The target was an ASCH domain-containing protein.

Target sequence: MEHQMKLFSAGFYGIKEGKQIIEVRLNDDKRRAINLGDRIKFSLLPDLKEEFKTEVVGLLKYQSFRDLFSDISLSHWNASNWTIDQAVAQCYKYYPKEDEKKYGVLGIRIKTV

Starting antibody Fv, numbered sequentially along each chain: VH: EVQLVESGGGLVQPGGSLRLSCAASGFDSDNFASHWVRQAPGKGLEWVAYIHTDVDLTYYADSVKGRFTISADTSKNTAYLQMNSLRAEDTAVYYCAREFAEYGIFGTFFEYWGQGTLVTVSS VL: DIQMTQSPSSLSASVGDRVTITCRASQSIGYFLAWYQQKPGKAPKLLIYSAIDRLSGVPSRFSGSRSGTDFTLTISSLQPEDFATYYCQQSFPGQRTTFGQGTKVEIK

This is the structural model for those sequences.
């Protein structure tokens, strides 16, 4: 099964160039449909003309972003110079704490294909 | 809809203290990351300090560490910069700034700026 | 800290000219770079984030590019309202953010 995700250039090229191998999201209904071996097509915002595909090679479930970042290497999220607090703060720029509590957090381990 | 308004600038002697305020409106409650950026007359931009109230995280530029304290009152949606032991080189326009917050954007990019408040440190 | 070296310090150009401004990072910063425009007496205005992404409402004549640690802001056809000072800013994760020293663009 193929899923679509959209990224701006820092995230897009971070994954495409192999600097980020774990994508971090809320474990919402859309993400709960992702299975091992599925593909994710990443498209570059805003015009969606540049794309690449990855394979899902791991699904890492947590109750919070702090739990996820305490368990993985921050280098796998292209954040090797960050503290866990900084990584959590980054995620709270996009995701309300109540949504974190409601859905939990998903680390998607990917490789380019 | 989003506004940042600095206040508290003025003339102060070396060794003195001053407290800057940055009142914010139109932001979501989850976007309580505030920055101070300064610009000396005729000079470039220098990041000064950062606070994120949700994770109790503060950082300072080396040039102000130990002399400046950033804080926030979330009930008033206001950030503060307490500046102590002021020096002539602290003379600058002080801007508060807030980050561009779009999903999938990593990094600190300042979309929102106040008008700036001038701090002059002179005898 | 990561140092950002801008060049040139100033330039003069005519309306309609193609203008380029360069920033070099002292180490690899990926795409963690922004460009700002600042007019006299005003706060900086974000133009480009993530090295190449134009903020909504910024004219399409502004573009950013990256080659390794070298970053370029291009104004494809200079307009009178583009007279300003331009700054780059790095925000590489885990580092304190730093700005280039600025490039003043003067209209002939």
């Amino acid at each position: 099964m193929e899923h679509q995700m959209k990224l701006f250039s820092a995230g897009f090229y971070g994954i495409k160039e192999g600097k980020q191998i774990i994508e971090v999201r809320l474990n919402d209904d859309k993400r709960r449909a992702i299975n091992l071996g599925d593909r994710i097509k990443f498209s570059l915002l805003p015009d969606l003309k540049e794309e690449f595909k990855t394979e899902v090679v791991g699904l890492l479930k947590y109750q919070s972003f702090r739990d996820l970042f305490s368990d993985i290497s921050l280098s796998h999220w292209n954040a090797s110079n960050w503290t866990i607090d900084q990584a959590v703060a980054q995620c709270y720029k996009y995701y309300p704490k109540e949504d974190e509590k409601k859905y939990g957090v998903l680390g998607i381990r990917i490789k380019t294909v | 809809e989003v506004q940042l308004v600095e206040s508290g600038g003025g003339l102060v002697q070396p060794g003195g203290s001053l407290r800057l305020s940055c009142a914010a409106s139109g932001f979501d409650s989850d976007n309580f990351a505030s920055h101070w950026v300064r610009q000396a007359p005729g000079k470039g931009l220098e990041w000064v300090a950062y606070i994120h109230t949700d994770v109790d995280l503060t950082y300072y530029a080396d040039s102000v560490k130990g002399r400046f304290t950033i804080s926030a009152d979330t009930s008033k949606n206001t950030a503060y910069l307490q500046m102590n032991s002021l020096r002539a080189e602290d003379t600058a326009v002080y801007y508060c700034a807030r980050e561009f917050a779009e999903y999938g954007i990593f990094g600190t990019f300042f979309e929102y700026w106040g008008q700036g408040t001038l701090v002059t440190v002179s005898s | 800290d990561i140092q950002m070296t801008q060049s040139p310090s100033s330039l003069s150009a005519s309306v309609g000219d193609r203008v380029t401004i360069t920033c070099r990072a002292s180490q690899s910063i990926g795409y963690f770079l922004a460009w700002y425009q600042q007019k006299p007496g005003k706060a900086p205005k974000l133009l480009i984030y993530s090295a190449i992404d134009r903020l909504s409402g910024v004219p399409s004549r502004f573009s950013g590019s990256r080659s390794g640690t070298d970053f370029t802001l291009t104004i494809s056809s200079l307009q009178p309202e583009d007279f300003a000072t331009y700054y780059c800013q790095q925000s590489f994760p885990g580092q304190r953010t730093t700005f280039g020293q600025g490039t003043k663009v003067e209209i002939k």

The structures and binding outcomes described here are predictions, with no experimental measurements behind them.

When light p.Asp53Leu + light p.Gly94Glu were introduced into the starting design, predicted binding declined, and the pair was discarded. These substitutions removed a negative charge from CDR-L2 and added one to CDR-L3. Neither design could be placed reliably on the target, so contacts offered no explanation.

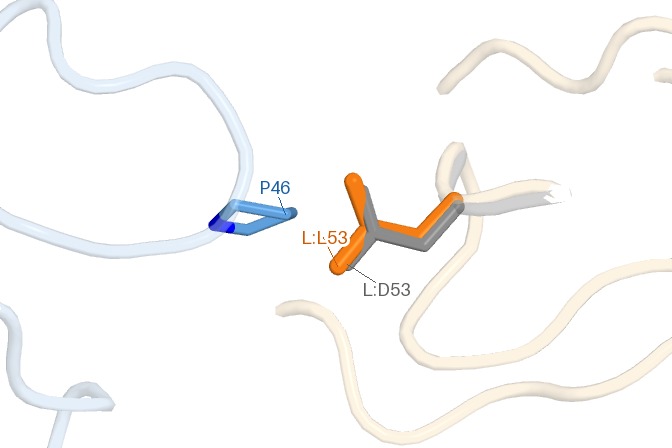
Light p.Asp53Leu near target Pro46, with the old binder overlaid on the new pose (old side chain gray, new side chain orange, target residues blue). These views use one predicted model apiece and draw its polar contacts as dashes; only those that persist from model to model count as bonds in the text.

The substitution heavy p.Tyr59Phe left modelled target engagement comparable to that of the running best. This CDR-H2 ring, now lacking its hydroxyl, rested against target Gln86, but the starting design was retained.

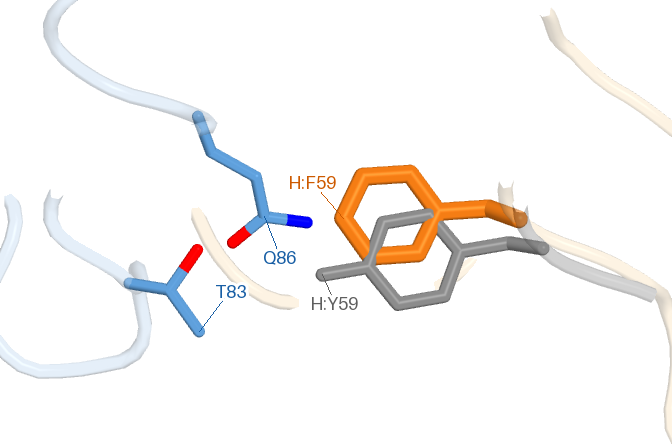
Heavy p.Tyr59Phe beside target Thr83 and Gln86.

The predicted affinity conferred by heavy p.Ser29Arg + light p.Phe92Ala exceeded that of the running best, and both were kept. In CDR-H1, heavy Arg29 hydrogen-bonded to the backbone of target Lys93 and lay against target Tyr94 and Pro96. Light Ala92, in CDR-L3, made no consistent contact. The long arginine may have supplied an anchor, although removing the bulky phenylalanine could also have helped.

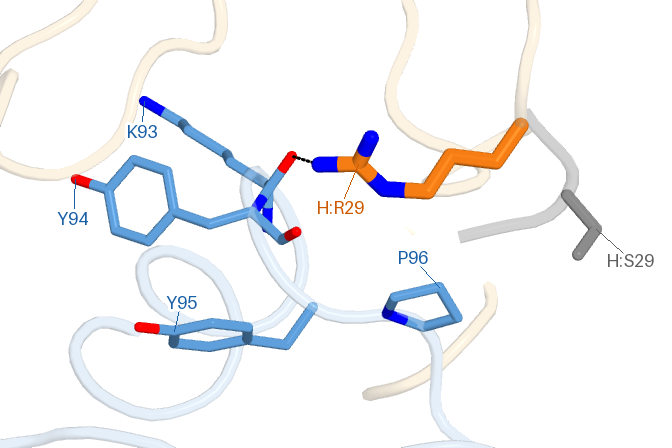
Heavy p.Ser29Arg near target Lys93 through Pro96, with the old binder overlaid on the new pose.

When heavy p.Phe106Lys was introduced, computed binding improved, giving a new running best. The CDR-H3 phenylalanine had packed against target Trp77 and Gln90. Lysine preserved those contacts, reached target Trp82, and hydrogen-bonded to target Gln20 and the Trp77 backbone. Its hydrocarbon stem and charged tip apparently suited this partly aromatic, partly polar site. Light Asp53 also gained contact with target Ser9.

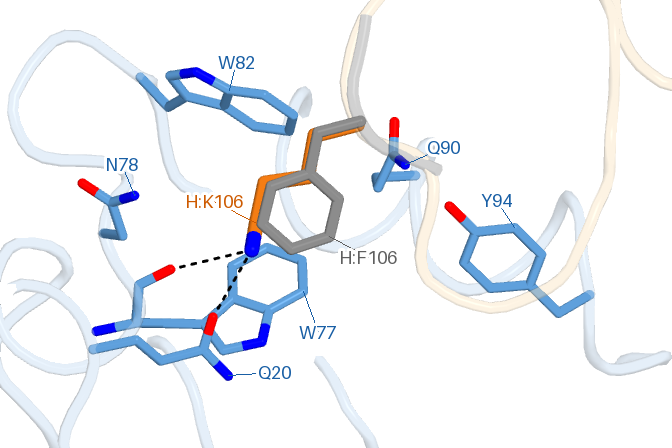
Heavy p.Phe106Lys among target Gln20, Trp77, Trp82 and Gln90.

With heavy p.Gly107Arg, predicted engagement fell far below that of the running best, and the substitution was rejected. The backbone of this CDR-H3 glycine had hydrogen-bonded to target Lys93, whereas the arginine variant had no dependable binding orientation. The loop probably needed glycine's small size or backbone freedom here.

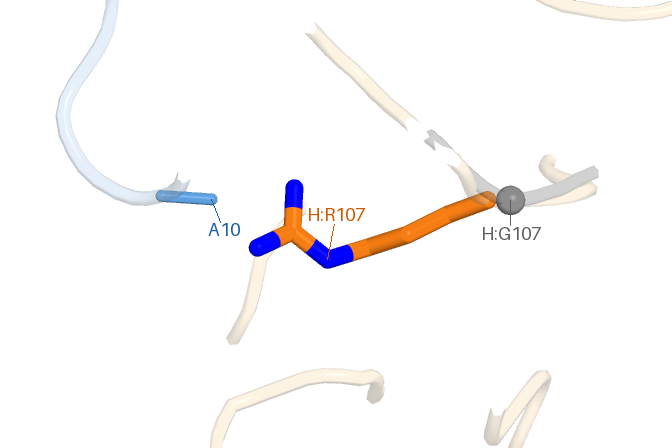
Heavy p.Gly107Arg near target Ala10.

The affinity expected from heavy p.Phe100Asp + light p.Tyr31Thr + light p.Ser50Asn + light p.Ile52Val trailed far behind that of the running best, so none was kept. Previously, heavy Phe100 had grazed target Lys93, light Tyr31 and Ser50 had grazed target Ala10, and light Ile52 had rested on target Ser9. The variant could not be positioned with confidence, and the loss could not be assigned to any one substitution.

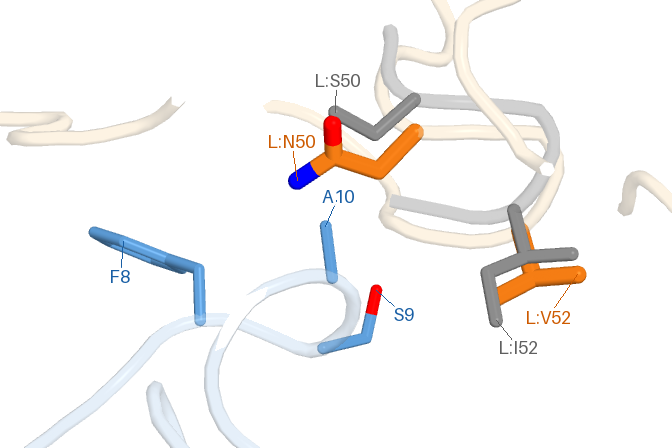
Light p.Ser50Asn + light p.Ile52Val beside target Phe8, Ser9 and Ala10.

When heavy p.Arg29Tyr was introduced into the running best, predicted binding declined. Arginine had hydrogen-bonded to the backbone of target Tyr92 and Lys93 and packed against target Pro96, while tyrosine only brushed Lys93. Heavy Val55 gained contact with target Ala89, but light Asp53 lost its packing against target Ser9. Arginine was retained, its flexible side chain seemingly better able to reach backbone carbonyls than a rigid ring.

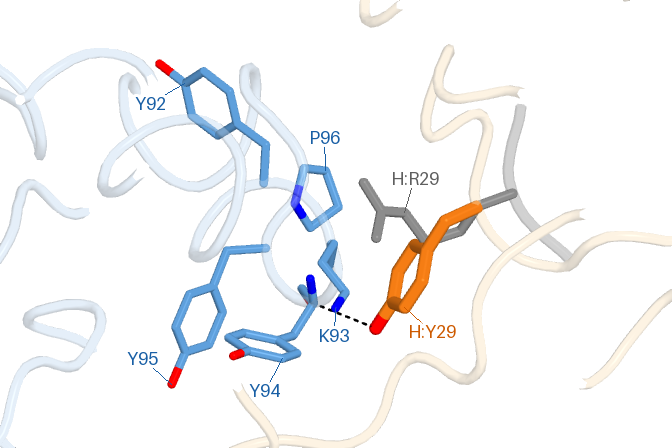
Heavy p.Arg29Tyr beside target Tyr92 through Pro96.

In the next step, heavy p.Gly104Asn + heavy p.Gly107Asp greatly reduced modelled engagement and were discarded. Heavy Gly104 had only skimmed target Tyr94, but heavy Gly107 had bonded to target Lys93. Both replacements made merely glancing contacts around target Ala10 and Tyr94, and the binder shifted. Despite new packing elsewhere, hydrogen bonds were lost from heavy Arg29 to target Tyr92 and from heavy Tyr103 to target Glu23. This fitted a need for glycine at heavy position 107, leaving the asparagine's own effect unknown.

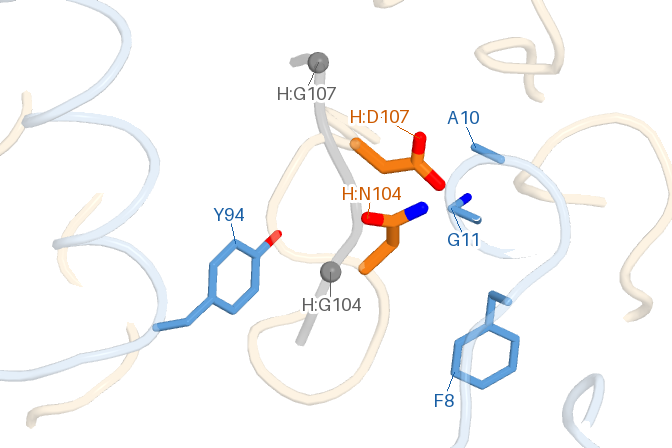
Heavy p.Gly104Asn + heavy p.Gly107Asp near target Phe8, Ala10, Gly11 and Tyr94.

The computed affinity conferred by heavy p.Phe32Leu + heavy p.Tyr103His + heavy p.Gly104Ile + heavy p.Ile105Thr fell far short of that of the running best, which stayed unchanged. Heavy Tyr103 had packed among target Leu7, Arg25, Tyr94 and Tyr95 while hydrogen-bonding to target Glu23, Arg25 and the Val24 backbone. The shorter histidine only grazed target Phe8 and Tyr94. Heavy Leu32 also lost the phenylalanine's contacts with target Tyr92 and Lys93. Heavy Ile104 met target Tyr95, and heavy Thr105 kept its backbone bonds but lost packing against target Phe8. Losing the tyrosine's network was a plausible cause, though it was not tested alone.

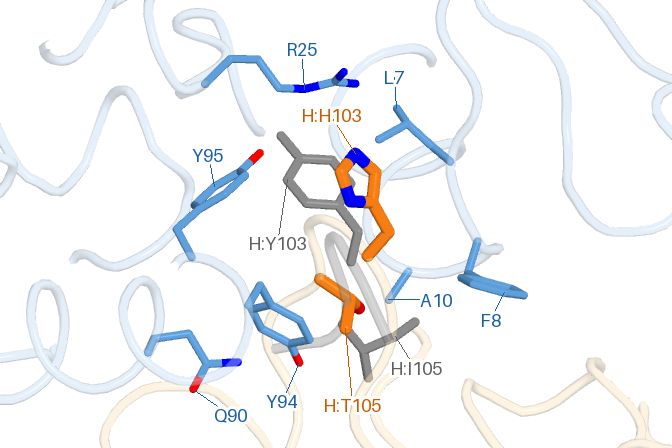
Heavy p.Tyr103His + heavy p.Ile105Thr among target Leu7, Phe8, Arg25, Gln90, Tyr94 and Tyr95.

When heavy p.Ile105Val was introduced, predicted binding improved, and valine was carried forward. Like isoleucine, it lay against target Phe8 and bonded through its backbone to target Gln90 and Tyr94, so its own contacts did not explain the gain. The smaller side chain may have let CDR-H3 settle, since the backbone of heavy Phe100 gained a hydrogen bond to target Lys93.

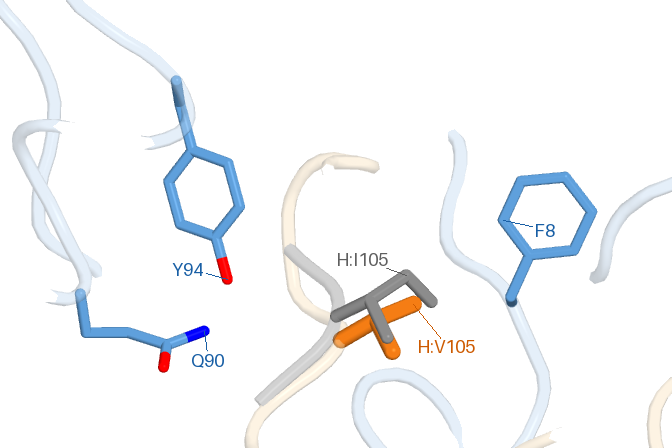
Heavy p.Ile105Val beside target Phe8, Gln90 and Tyr94.

The substitution light p.Pro93Gln raised modelled engagement above that of the running best and was adopted. The CDR-L3 proline had rested on target Trp82, whereas glutamine bonded through its backbone to target Gln86. Removing proline frees a backbone amide and relaxes the loop, which may have mattered more than the new side chain. Heavy Tyr59 also gained packing against target Gln86, heavy Gly107 bonded to target Gln90, and heavy Val55 exchanged contact with target Val88 for Asp85.

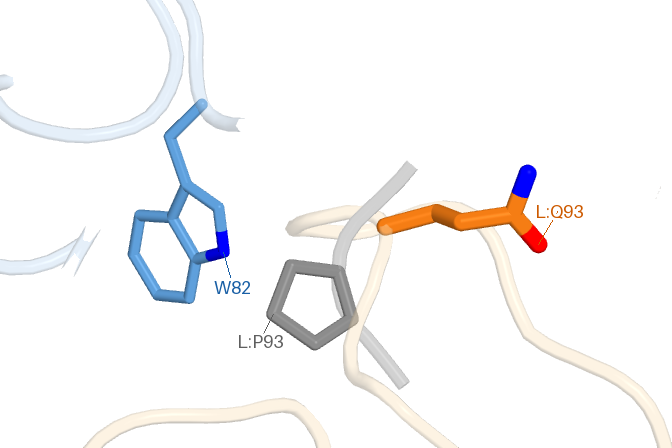
Light p.Pro93Gln beside target Trp82.

The predicted affinity conferred by heavy p.His52Val trailed that of the running best, so histidine stayed. Its ring in CDR-H2 had spanned target Ala89 and Tyr92, but valine reached only Ala89, suggesting that it was too short. Heavy Tyr59 also lost its hold on target Gln86. New hydrogen bonds from heavy Tyr50 to target Gln86 and from heavy Asp54 to target Lys97 apparently did not compensate.

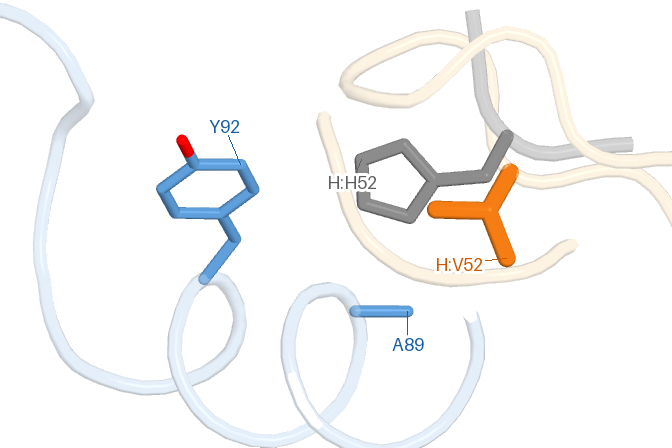
Heavy p.His52Val beside target Ala89 and Tyr92.

When heavy p.Gly104Asp + light p.Gly30Asp + light p.Tyr31Leu + light p.Ile52Leu were introduced, computed binding improved, and all were kept. Where glycine had made only faint contacts, heavy Asp104 packed against target Leu7 and Phe8 and hydrogen-bonded to the Phe8 backbone. In CDR-L1, light Asp30 gave a previously unengaged position a salt bridge to target Lys19 and a hydrogen bond to target Asn78. Light Leu52 kept contact with target Ser9 and added Tyr13. Conversely, light Leu31 touched target Ala10 less than tyrosine had, and heavy Val105 lost its bond to target Tyr94. The new polar contacts may have driven the gain, but no substitution was isolated.

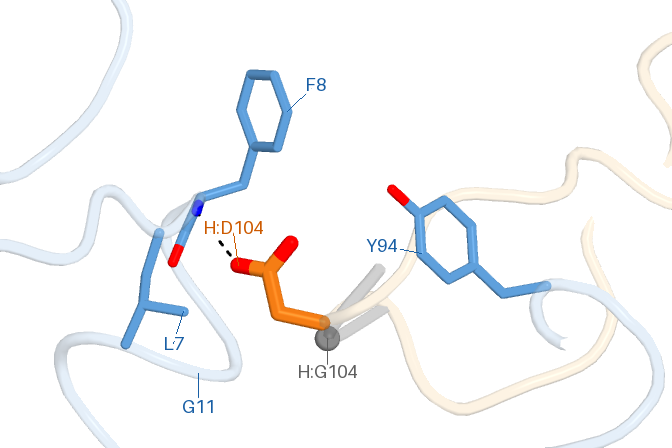
Heavy p.Gly104Asp among target Leu7, Phe8, Gly11 and Tyr94.

With heavy p.Arg29Asn + heavy p.Tyr59Gln + light p.Asp30Ser + light p.Gly94Asp, predicted engagement was comparable to that of the running best, which was retained. Heavy Asn29 lost arginine's contacts, heavy Gln59 scarcely reached target Gln86, and light Gln95 let go of that residue. Light Ser30 kept the bond to target Asn78 without the salt bridge. In return, light Asp94 packed more closely against target Trp82 than glycine had, heavy Asn31 bonded to the backbone of target Tyr92, and light Leu31 settled against target Ser9. These gains may have offset the losses.

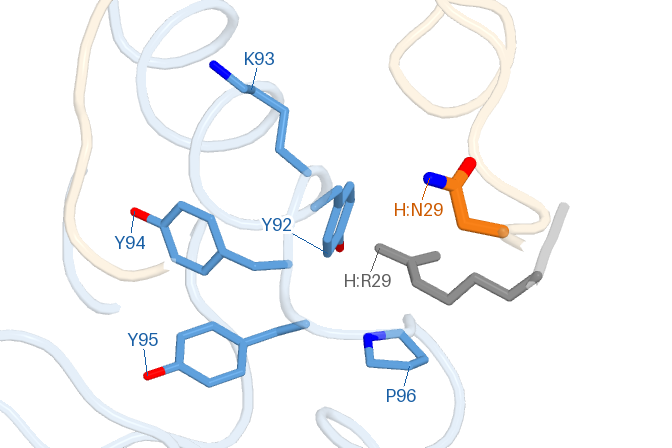
Heavy p.Arg29Asn beside target Tyr92 through Pro96.

The best design overall carried heavy p.Ser29Arg + p.Gly104Asp + p.Ile105Val + p.Phe106Lys and light p.Gly30Asp + p.Tyr31Leu + p.Ile52Leu + p.Phe92Ala + p.Pro93Gln. It was predicted to bind far better than the starting design, with a confidently modelled interface.

Final sequence: VH: EVQLVESGGGLVQPGGSLRLSCAASGFDRDNFASHWVRQAPGKGLEWVAYIHTDVDLTYYADSVKGRFTISADTSKNTAYLQMNSLRAEDTAVYYCAREFAEYDVKGTFFEYWGQGTLVTVSS VL: DIQMTQSPSSLSASVGDRVTITCRASQSIDLFLAWYQQKPGKAPKLLIYSALDRLSGVPSRFSGSRSGTDFTLTISSLQPEDFATYYCQQSAQGQRTTFGQGTKVEIK

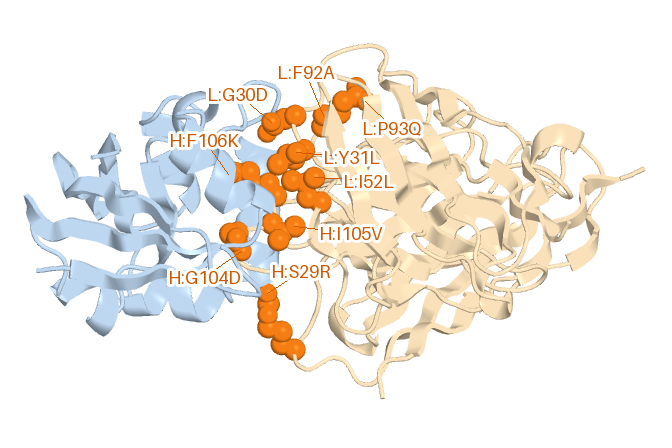
The final complex, with the target pale blue, the binder pale orange and side chains differing from the start as orange spheres.

The predictions favored an interface centered on heavy CDR-H3: tyrosine at 103 to bond with target Glu23 and Arg25, a compact hydrophobic valine at 105 against target Phe8, lysine at 106 to reach target Gln20 and Trp77, and glycine at 107. Heavy Glu99, never varied, formed a salt bridge with target Lys93. Around this core, they favored arginine over tyrosine at heavy 29 to meet the target backbone, histidine over valine at heavy 52 to reach target Tyr92, and glutamine over proline at light 93 near target Gln86. Aspartates at heavy 104 and light 30, facing target Phe8 and Lys19 respectively, were supported only as part of a group. The predictions argued most strongly against large or charged replacements for heavy Gly107 and, with less certain attribution, against the combinations that removed heavy Tyr103 or Phe100.